# Side-chain variants of a minibinder against a DUF7768 domain-containing protein

The binder covers a surface of a bacterial DUF7768 domain-containing protein formed by two helices, a strand with its adjoining loop, and the C-terminal tail. Aromatic and aliphatic side chains lie there among charged ones. All structures and binding outcomes described here are computed, not measured.

Target sequence: MNKSKKQLVYICSPLRGDIERNIIKAQGYCRDAINYNVVPIAPHVYFTQFLNDLIPKEREIGMELGIELLKKCDEVWVFGLQNPSEGMKAEIELANELGIPVRDIADIVFERSQNLDLPGE

Starting binder, 94 residues: PSESEKLDEITLLAIDLIEKILEELAKKGEAPQWMIDSIEDVKINYEKNGKHFSPSDAEAVKKILIIFLRIFKINIRDFVSEETAKALYKWMRQ

This is the structural model for those sequences.
Amino acid sequence: MNKSKKQLVYICSPLRGDIERNIIKAQGYCRDAINYNVVPIAPHVYFTQFLNDLIPKEREIGMELGIELLKKCDEVWVFGLQNPSEGMKAEIELANELGIPVRDIADIVFERSQNLDLPGE
Amino acid sequence: PSESEKLDEITLLAIDLIEKILEELAKKGEAPQWMIDSIEDVKINYEKNGKHFSPSDAEAVKKILIIFLRIFKINIRDFVSEETAKALYKWMRQ
């Protein structure tokens, strides 16, 4: 059934800190995810185009709308788990509460490469 | 050396190898963003932790190295000594 329909995947990665750099990184994560035949959903890339994350009301709106998108995703893919932000931790916790699978990008790629030989041994 | 010191040594060797290969891939626009950022984060944690790797960060590096060799079909012996290659393969099998 699901093989004819691409999965929607929530891209969980940092925003706060260096916002501009983190948006650029998140765009790269979306490109990485496309290689695995999914539709990447990155609310922090999308909403920051017309909401200012430095304005508290606008950050709150962006987070609320991002949660609505998360609820519609098939999985959450996490980038930057070595240093998760507070926003990332909240999204991971919410996904777990909703029963939405949460997966580290490294685990995804590792599992999908298991059929390949480890060369040069 | 302690087990912690051995883990730090092999993890540093793995990172050095990964970075050499990522540098070559980046010249071609082929280096995955998530790999670049993951290694950067592990290195930041290493410096913050008194130049030690947590077991979870070392495992993340091992996993990335395995992925890297599988997908890009790298012969690590082109980059490191036979002794180092044997140590890395032993570590990756654990």

In the starting complex, binder helix 2 lies against target Tyr29, Asp32 and Phe79. Helix 3 follows the target helix bearing Ala106, Phe110 and Ser113, and helix 4 meets the target's tail from Leu118 to Glu121. Each trial makes one edit to the template, which is the best binder so far and is initially the starting design.

1. With alanine in place of Val42, the model reports essentially unaltered binding to the target. Either side chain at this helix 2 position only grazes target Gln82. Binder Asp57 and the backbone of binder Ser38 gain hydrogen bonds to that glutamine, without evident benefit, and the template stays as it is.

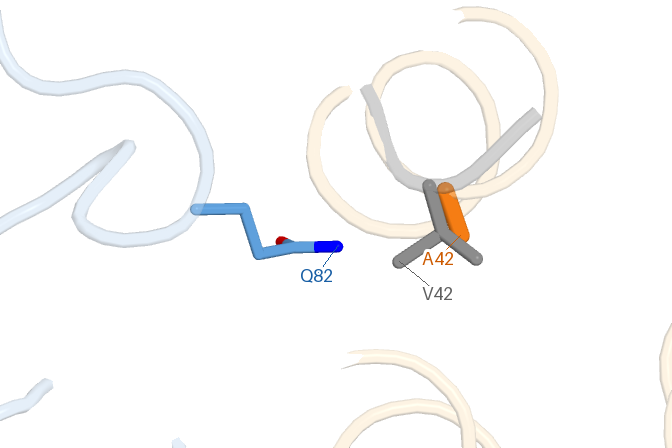
Alanine in place of Val42 near target Gln82, with the old side chain gray, the new one orange and the target blue. The close-ups each come from a single predicted structure, whose polar contacts are dashed; the discussion ignores those that don't recur across predictions.

2. Phenylalanine in place of Ile74 is evaluated for its effect on binding, and the prediction is neutral. The isoleucine, in a binder loop, brushes target Pro119, whereas the larger ring finds no lasting partner. A new hydrogen bond from binder Arg70 to the backbone of target Phe110 makes no clear difference, and the edit is dropped.

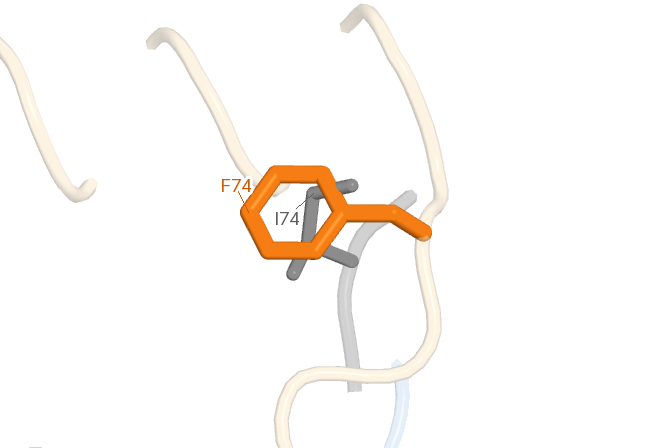
Phenylalanine in place of Ile74, with no target residue near enough to draw.

3. The variant with glutamine in place of Arg93 parallels the template in predicted binding. In helix 4, the arginine rests against target Glu121 and forms a salt bridge with it, while glutamine offers a hydrogen bond. The charge pairing at the tip of the target's tail therefore seems dispensable. The template keeps arginine.

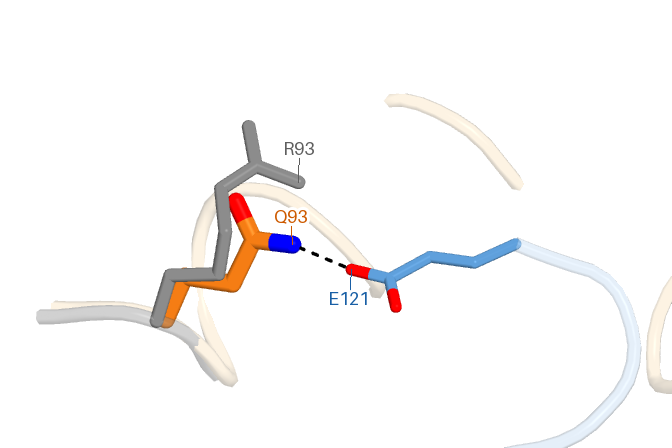
Glutamine in place of Arg93, beside target Glu121.

4. With asparagine in place of Arg93, computed affinity for the target holds steady. This shorter amide also replaces the salt bridge with a hydrogen bond to target Glu121, suggesting that side-chain length matters little here. The edit is not carried forward.

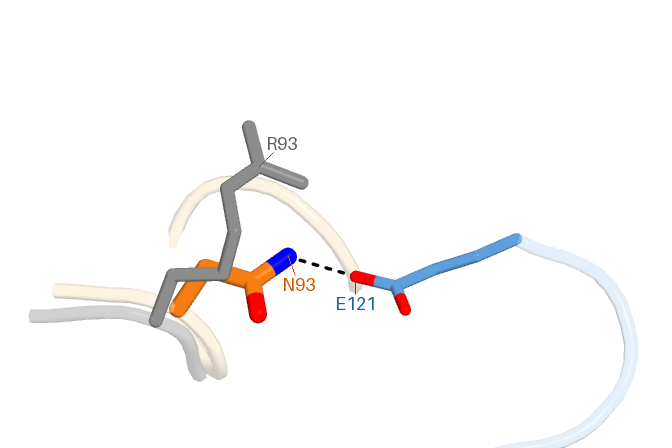
Asparagine in place of Arg93, beside target Glu121.

5. The variant with leucine in place of Tyr89 is expected to lose affinity for the target. From helix 4, the tyrosine lies against target Leu118, Gly120 and Glu121 and hydrogen-bonds to the backbone of Pro119 and Gly120. Leucine, with neither ring nor hydroxyl, only skims Glu121. Binder Leu69 also loses target Leu118, and binder Arg77 its bond to target Gly120, although binder Arg70 gains one to the backbone of target Leu116. Tyrosine probably holds the tail where its neighbours can reach it, and it is retained.

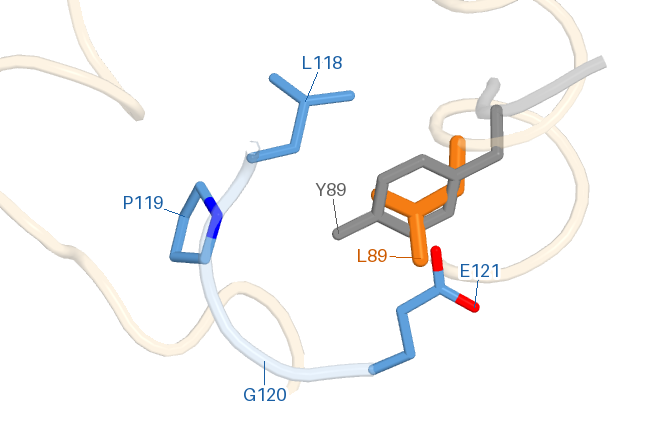
Leucine in place of Tyr89, with target Leu118, Pro119, Gly120 and Glu121.

6. For serine in place of Ile67, the model reports improved binding to the target. The isoleucine in helix 3 presses against target Val109 and Phe110, whereas serine hydrogen-bonds to the backbone of Phe110. Binder Lys63 loses contact with target Ala106, and binder Leu69 with target Pro119. A small polar group may suit this close approach between helices better than a branched hydrocarbon, even at the cost of some packing. This variant becomes the template.

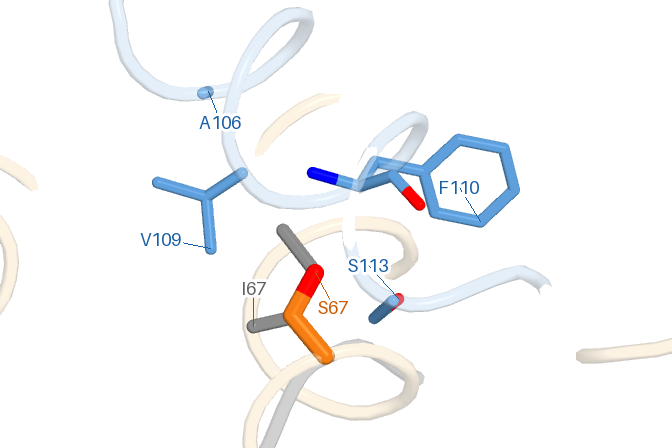
Serine in place of Ile67, with target Ala106, Val109, Phe110 and Ser113.

7. Glycine in place of Lys51 is assessed for its effect on binding, and the computed call is neutral. Neither residue at this loop position keeps any contact with the target, which is consistent with the lost charge and added flexibility counting for little. Lysine stays.

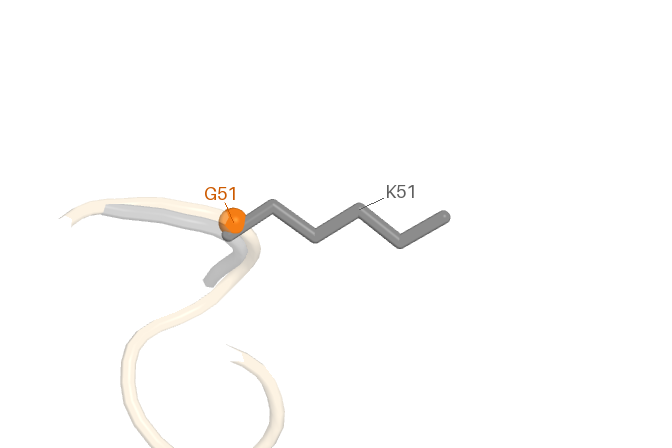
Glycine in place of Lys51, with no target residue near enough to draw.

8. Modelled binding with proline in place of Ile76 is on a par with that of the template. The isoleucine, in a loop, has no stable target partner, and proline only just reaches target Pro119. Elsewhere, binder Glu40 gains a salt bridge with target Arg21, and binder Val42 settles against target Gln82. These additions bring no clear advantage, and the edit is set aside.

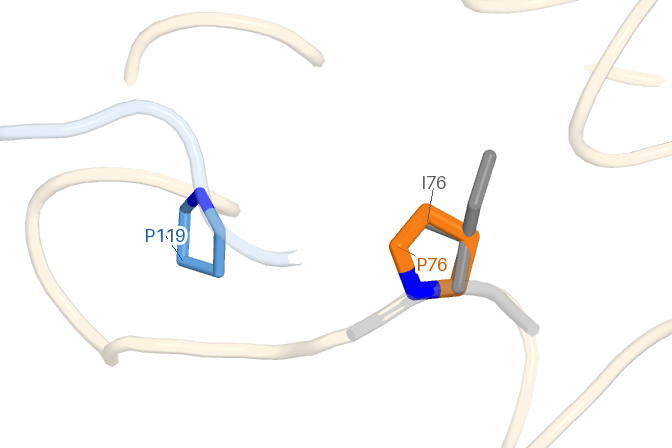
Proline in place of Ile76, near target Pro119.

9. With lysine in place of Arg70, predicted affinity stays level. The arginine in helix 3 lies along target Ser113, Leu116 and Leu118, where the target helix gives way to the tail. Lysine covers the same residues and adds target Asp117. One long, positively charged side chain apparently stands in for the other, and the template keeps arginine.

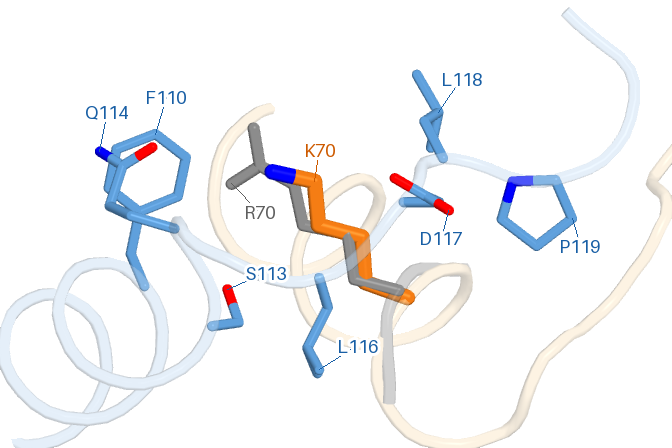
Lysine in place of Arg70, with target residues including Ser113, Leu116, Asp117 and Leu118.

10. The variant with threonine in place of Trp34 is predicted to suffer a large loss of affinity. From helix 2, the tryptophan spans target Tyr29, Asp32, Phe79, Ile105, Ala106 and Val109. Threonine keeps the backbone hydrogen bond to Asp32 and adds another through its side chain, but packs only against Phe79 and Ile105. Binder Lys63 loses its salt bridge with target Asp107, and both it and binder Ile66 leave target Phe110. New polar links from binder Gly29, Asp37 and Glu40 to target Arg31, Lys25 and Arg21, respectively, do not compensate. The indole probably fills a largely hydrophobic pocket and helps seat helix 3 as well. Tryptophan is retained.

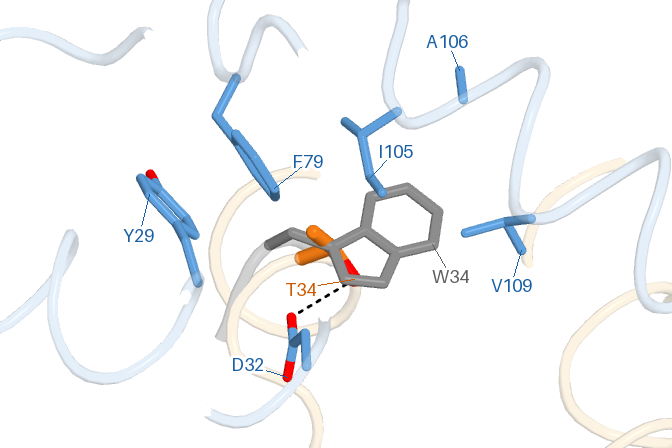
Threonine in place of Trp34, with target Tyr29, Asp32, Phe79, Ile105, Ala106 and Val109.

11. For glycine in place of Asp41, the model returns about the same binding. The aspartate in helix 2 makes only glancing contact with target Gly80 and Gln82, and glycine forms a backbone hydrogen bond to target Asn83. The side chain seems to contribute little in this template, which is left unchanged.

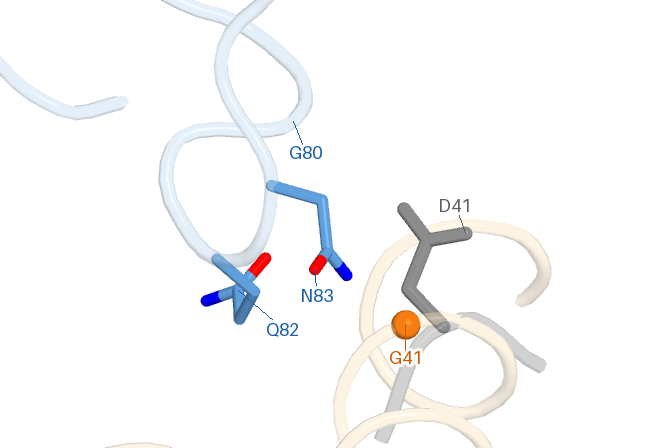
Glycine in place of Asp41, with target Gly80, Gln82 and Asn83.

12. Glutamate in place of Arg93 is evaluated, and its predicted effect on binding is neutral. In the current template the arginine hardly meets target Glu121. Glutamate puts a like charge near that residue with no evident penalty, perhaps because water screens the charges at an exposed chain end. The edit is not kept.

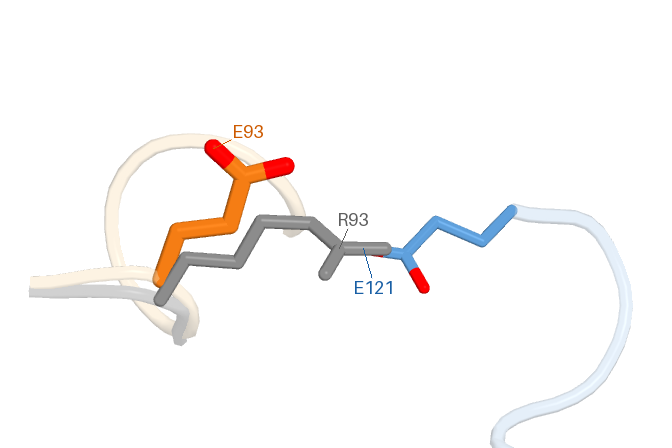
Glutamate in place of Arg93, beside target Glu121.

13. The variant with proline in place of Asp37 underperforms the template in computed binding. The aspartate in helix 2 sits against target Lys25 and Tyr29 and hydrogen-bonds to the tyrosine. Proline touches target Tyr29 and Phe79 without that bond, and binder Trp34 loses its contact with Tyr29. Binder Glu40, Asp41 and Ile64 pick up target Lys25, Asn83 and Ala106, respectively. The missing bond, or proline's tendency to distort a helix, may outweigh these gains. Aspartate stays.

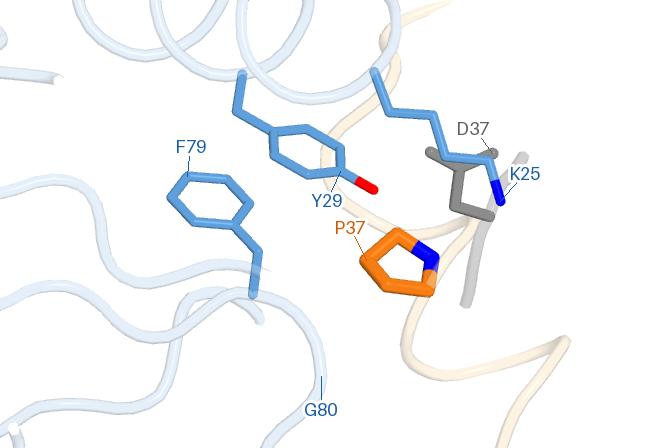
Proline in place of Asp37, with target Lys25, Tyr29, Phe79 and Gly80.

14. With asparagine in place of Arg93, now on the Ser67 template, modelled affinity holds steady. A hydrogen bond to target Glu121 replaces the arginine's marginal contact. As in trial 4, the position appears indifferent to this exchange, and the template is unchanged.

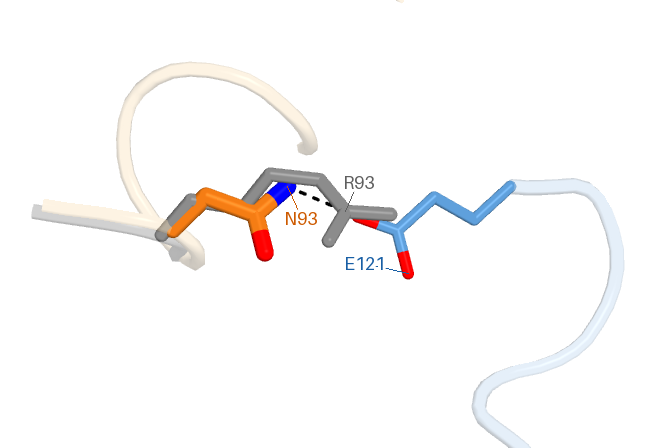
Asparagine in place of Arg93, next to target Glu121.

15. The variant with alanine in place of Val42, also on the Ser67 template, is expected to gain affinity. Valine grazes target Gln82, and alanine instead grazes target Leu81. The larger change is among its neighbours: binder Ser38 and Asp41 now pack against Leu81, and Asp41 hydrogen-bonds to its backbone. The smaller side chain may let this target loop settle against helix 2. The same edit is neutral in trial 1, so its benefit seems to depend on Ser67, although the contacts do not show how. This variant becomes the template.

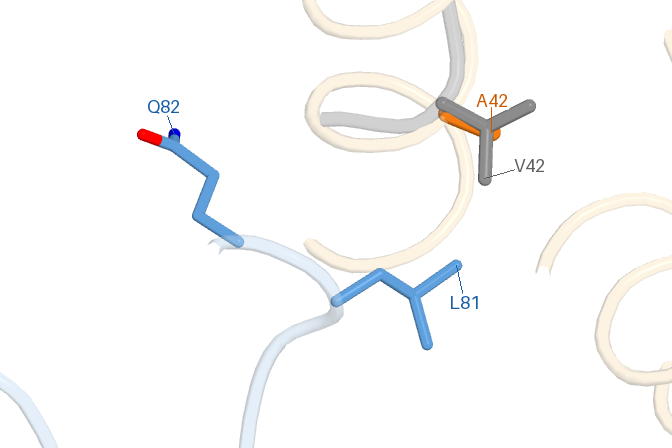
Alanine in place of Val42, with target Leu81 and Gln82.

16. For proline in place of Ile76, on the template carrying Ser67 and Ala42, the model reports essentially unaltered binding. As in trial 8, a residue with no lasting target contact gives way to one that brushes target Pro119, apparently too lightly to matter. Isoleucine stays.

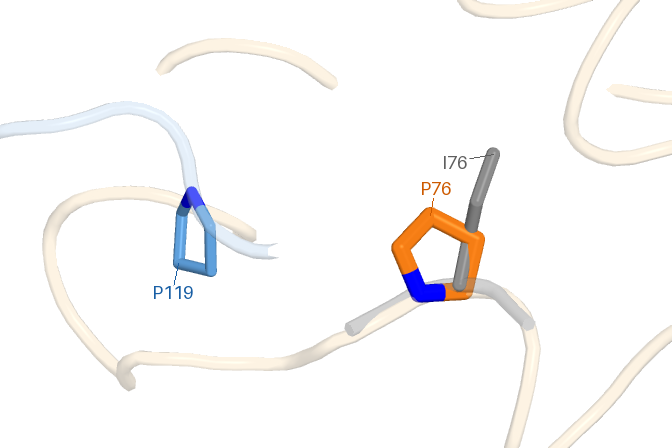
Proline in place of Ile76, next to target Pro119.

17. Isoleucine in place of Phe68 is evaluated for its effect on binding, and the prediction is favorable. Neither side chain at this helix 3 position holds a contact with the target, so the contacts do not explain the result. Altered packing within the binder is one possibility. The edit joins Ser67 and Ala42 in the template.

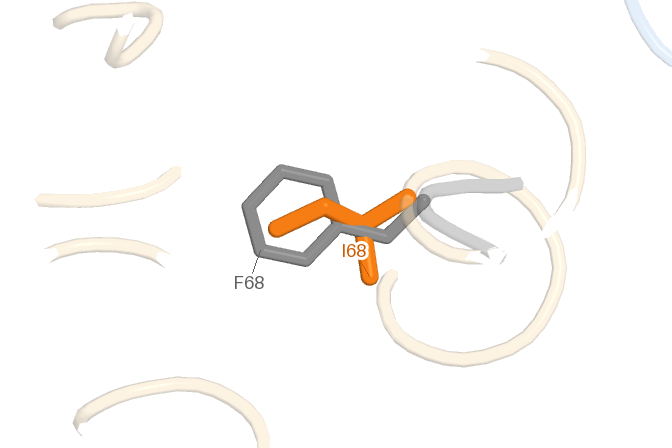
Isoleucine in place of Phe68, with no target residue near enough to draw.

18. The variant with serine in place of Arg70 falls short of the template in predicted binding. Here the arginine runs along target Ser113, Leu116 and Leu118, hydrogen-bonding to Ser113 and to the backbone of Leu116. Serine keeps only the packing against Leu116, and binder Leu69 loses target Leu118. Since lysine is tolerated in trial 9, length, perhaps together with positive charge, seems to be what this position needs. Arginine is retained.

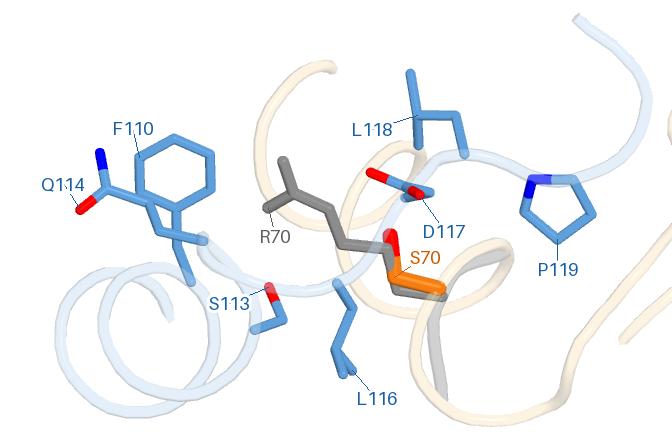
Serine in place of Arg70, with target residues including Ser113, Leu116 and Leu118.

19. With tyrosine in place of Ile64, computed affinity goes down. The isoleucine in helix 3 scarcely reaches target Ala106, and tyrosine makes fuller contact with it. However, binder Ser38 and Asp41 lose their hold on target Leu81, including the hydrogen bond to its backbone. The bulky ring may disturb the arrangement gained in trial 15, and the edit is dropped.

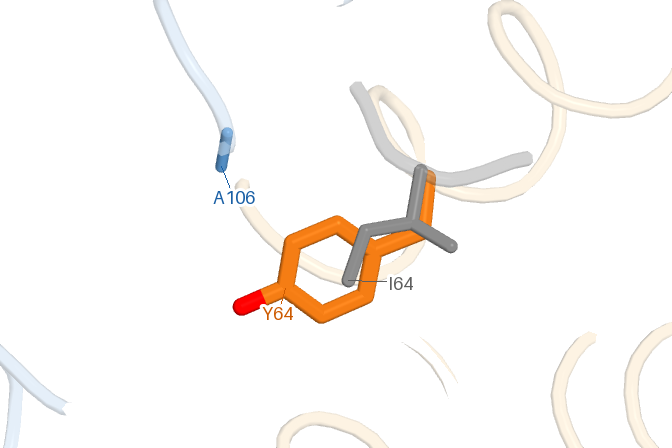
Tyrosine in place of Ile64, beside target Ala106.

The best design overall is that of trial 17, with alanine in place of Val42, serine in place of Ile67 and isoleucine in place of Phe68. Its predicted binding is far better than that of the starting design, and its interface is modelled with confidence.

Final binder: PSESEKLDEITLLAIDLIEKILEELAKKGEAPQWMIDSIEDAKINYEKNGKHFSPSDAEAVKKILISILRIFKINIRDFVSEETAKALYKWMRQ

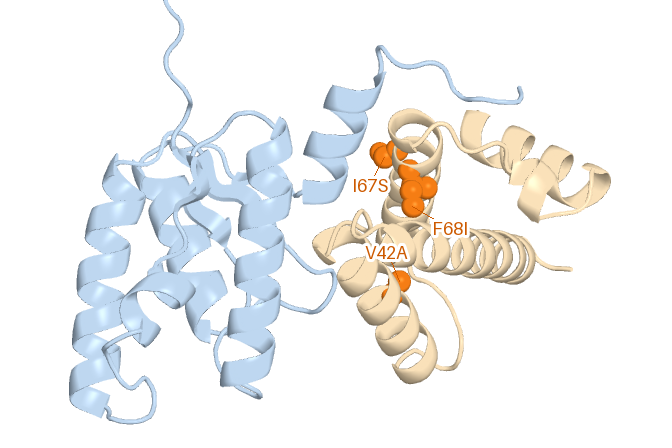
The whole final complex, with the target pale blue, the binder pale orange and the side chains that differ from the start as orange spheres.

The predictions favor a binder with a large aromatic side chain at position 34, where tryptophan reaches both target helices and target Phe79. They also favor aspartate at binder position 37, bonded to target Tyr29. For the target's tail, they prefer a long basic residue at binder position 70 and tyrosine at 89, which combines ring packing with hydrogen bonding to the target backbone. Binder Lys63 and Ile66 cover target Phe110, but neither is tested by an edit.

Smaller side chains are favored at other binder positions: serine at 67, bonded to the backbone of target Phe110, and, once that serine is present, alanine at 42, with its neighbours resting on target Leu81. Isoleucine is preferred to phenylalanine at binder position 68, while the edits tried at 41, 51, 74, 76 and 93 make little predicted difference. The predictions argue against trimming the binder's side chains at 34, 70 or 89, placing proline at 37, or adding a bulky ring at 64.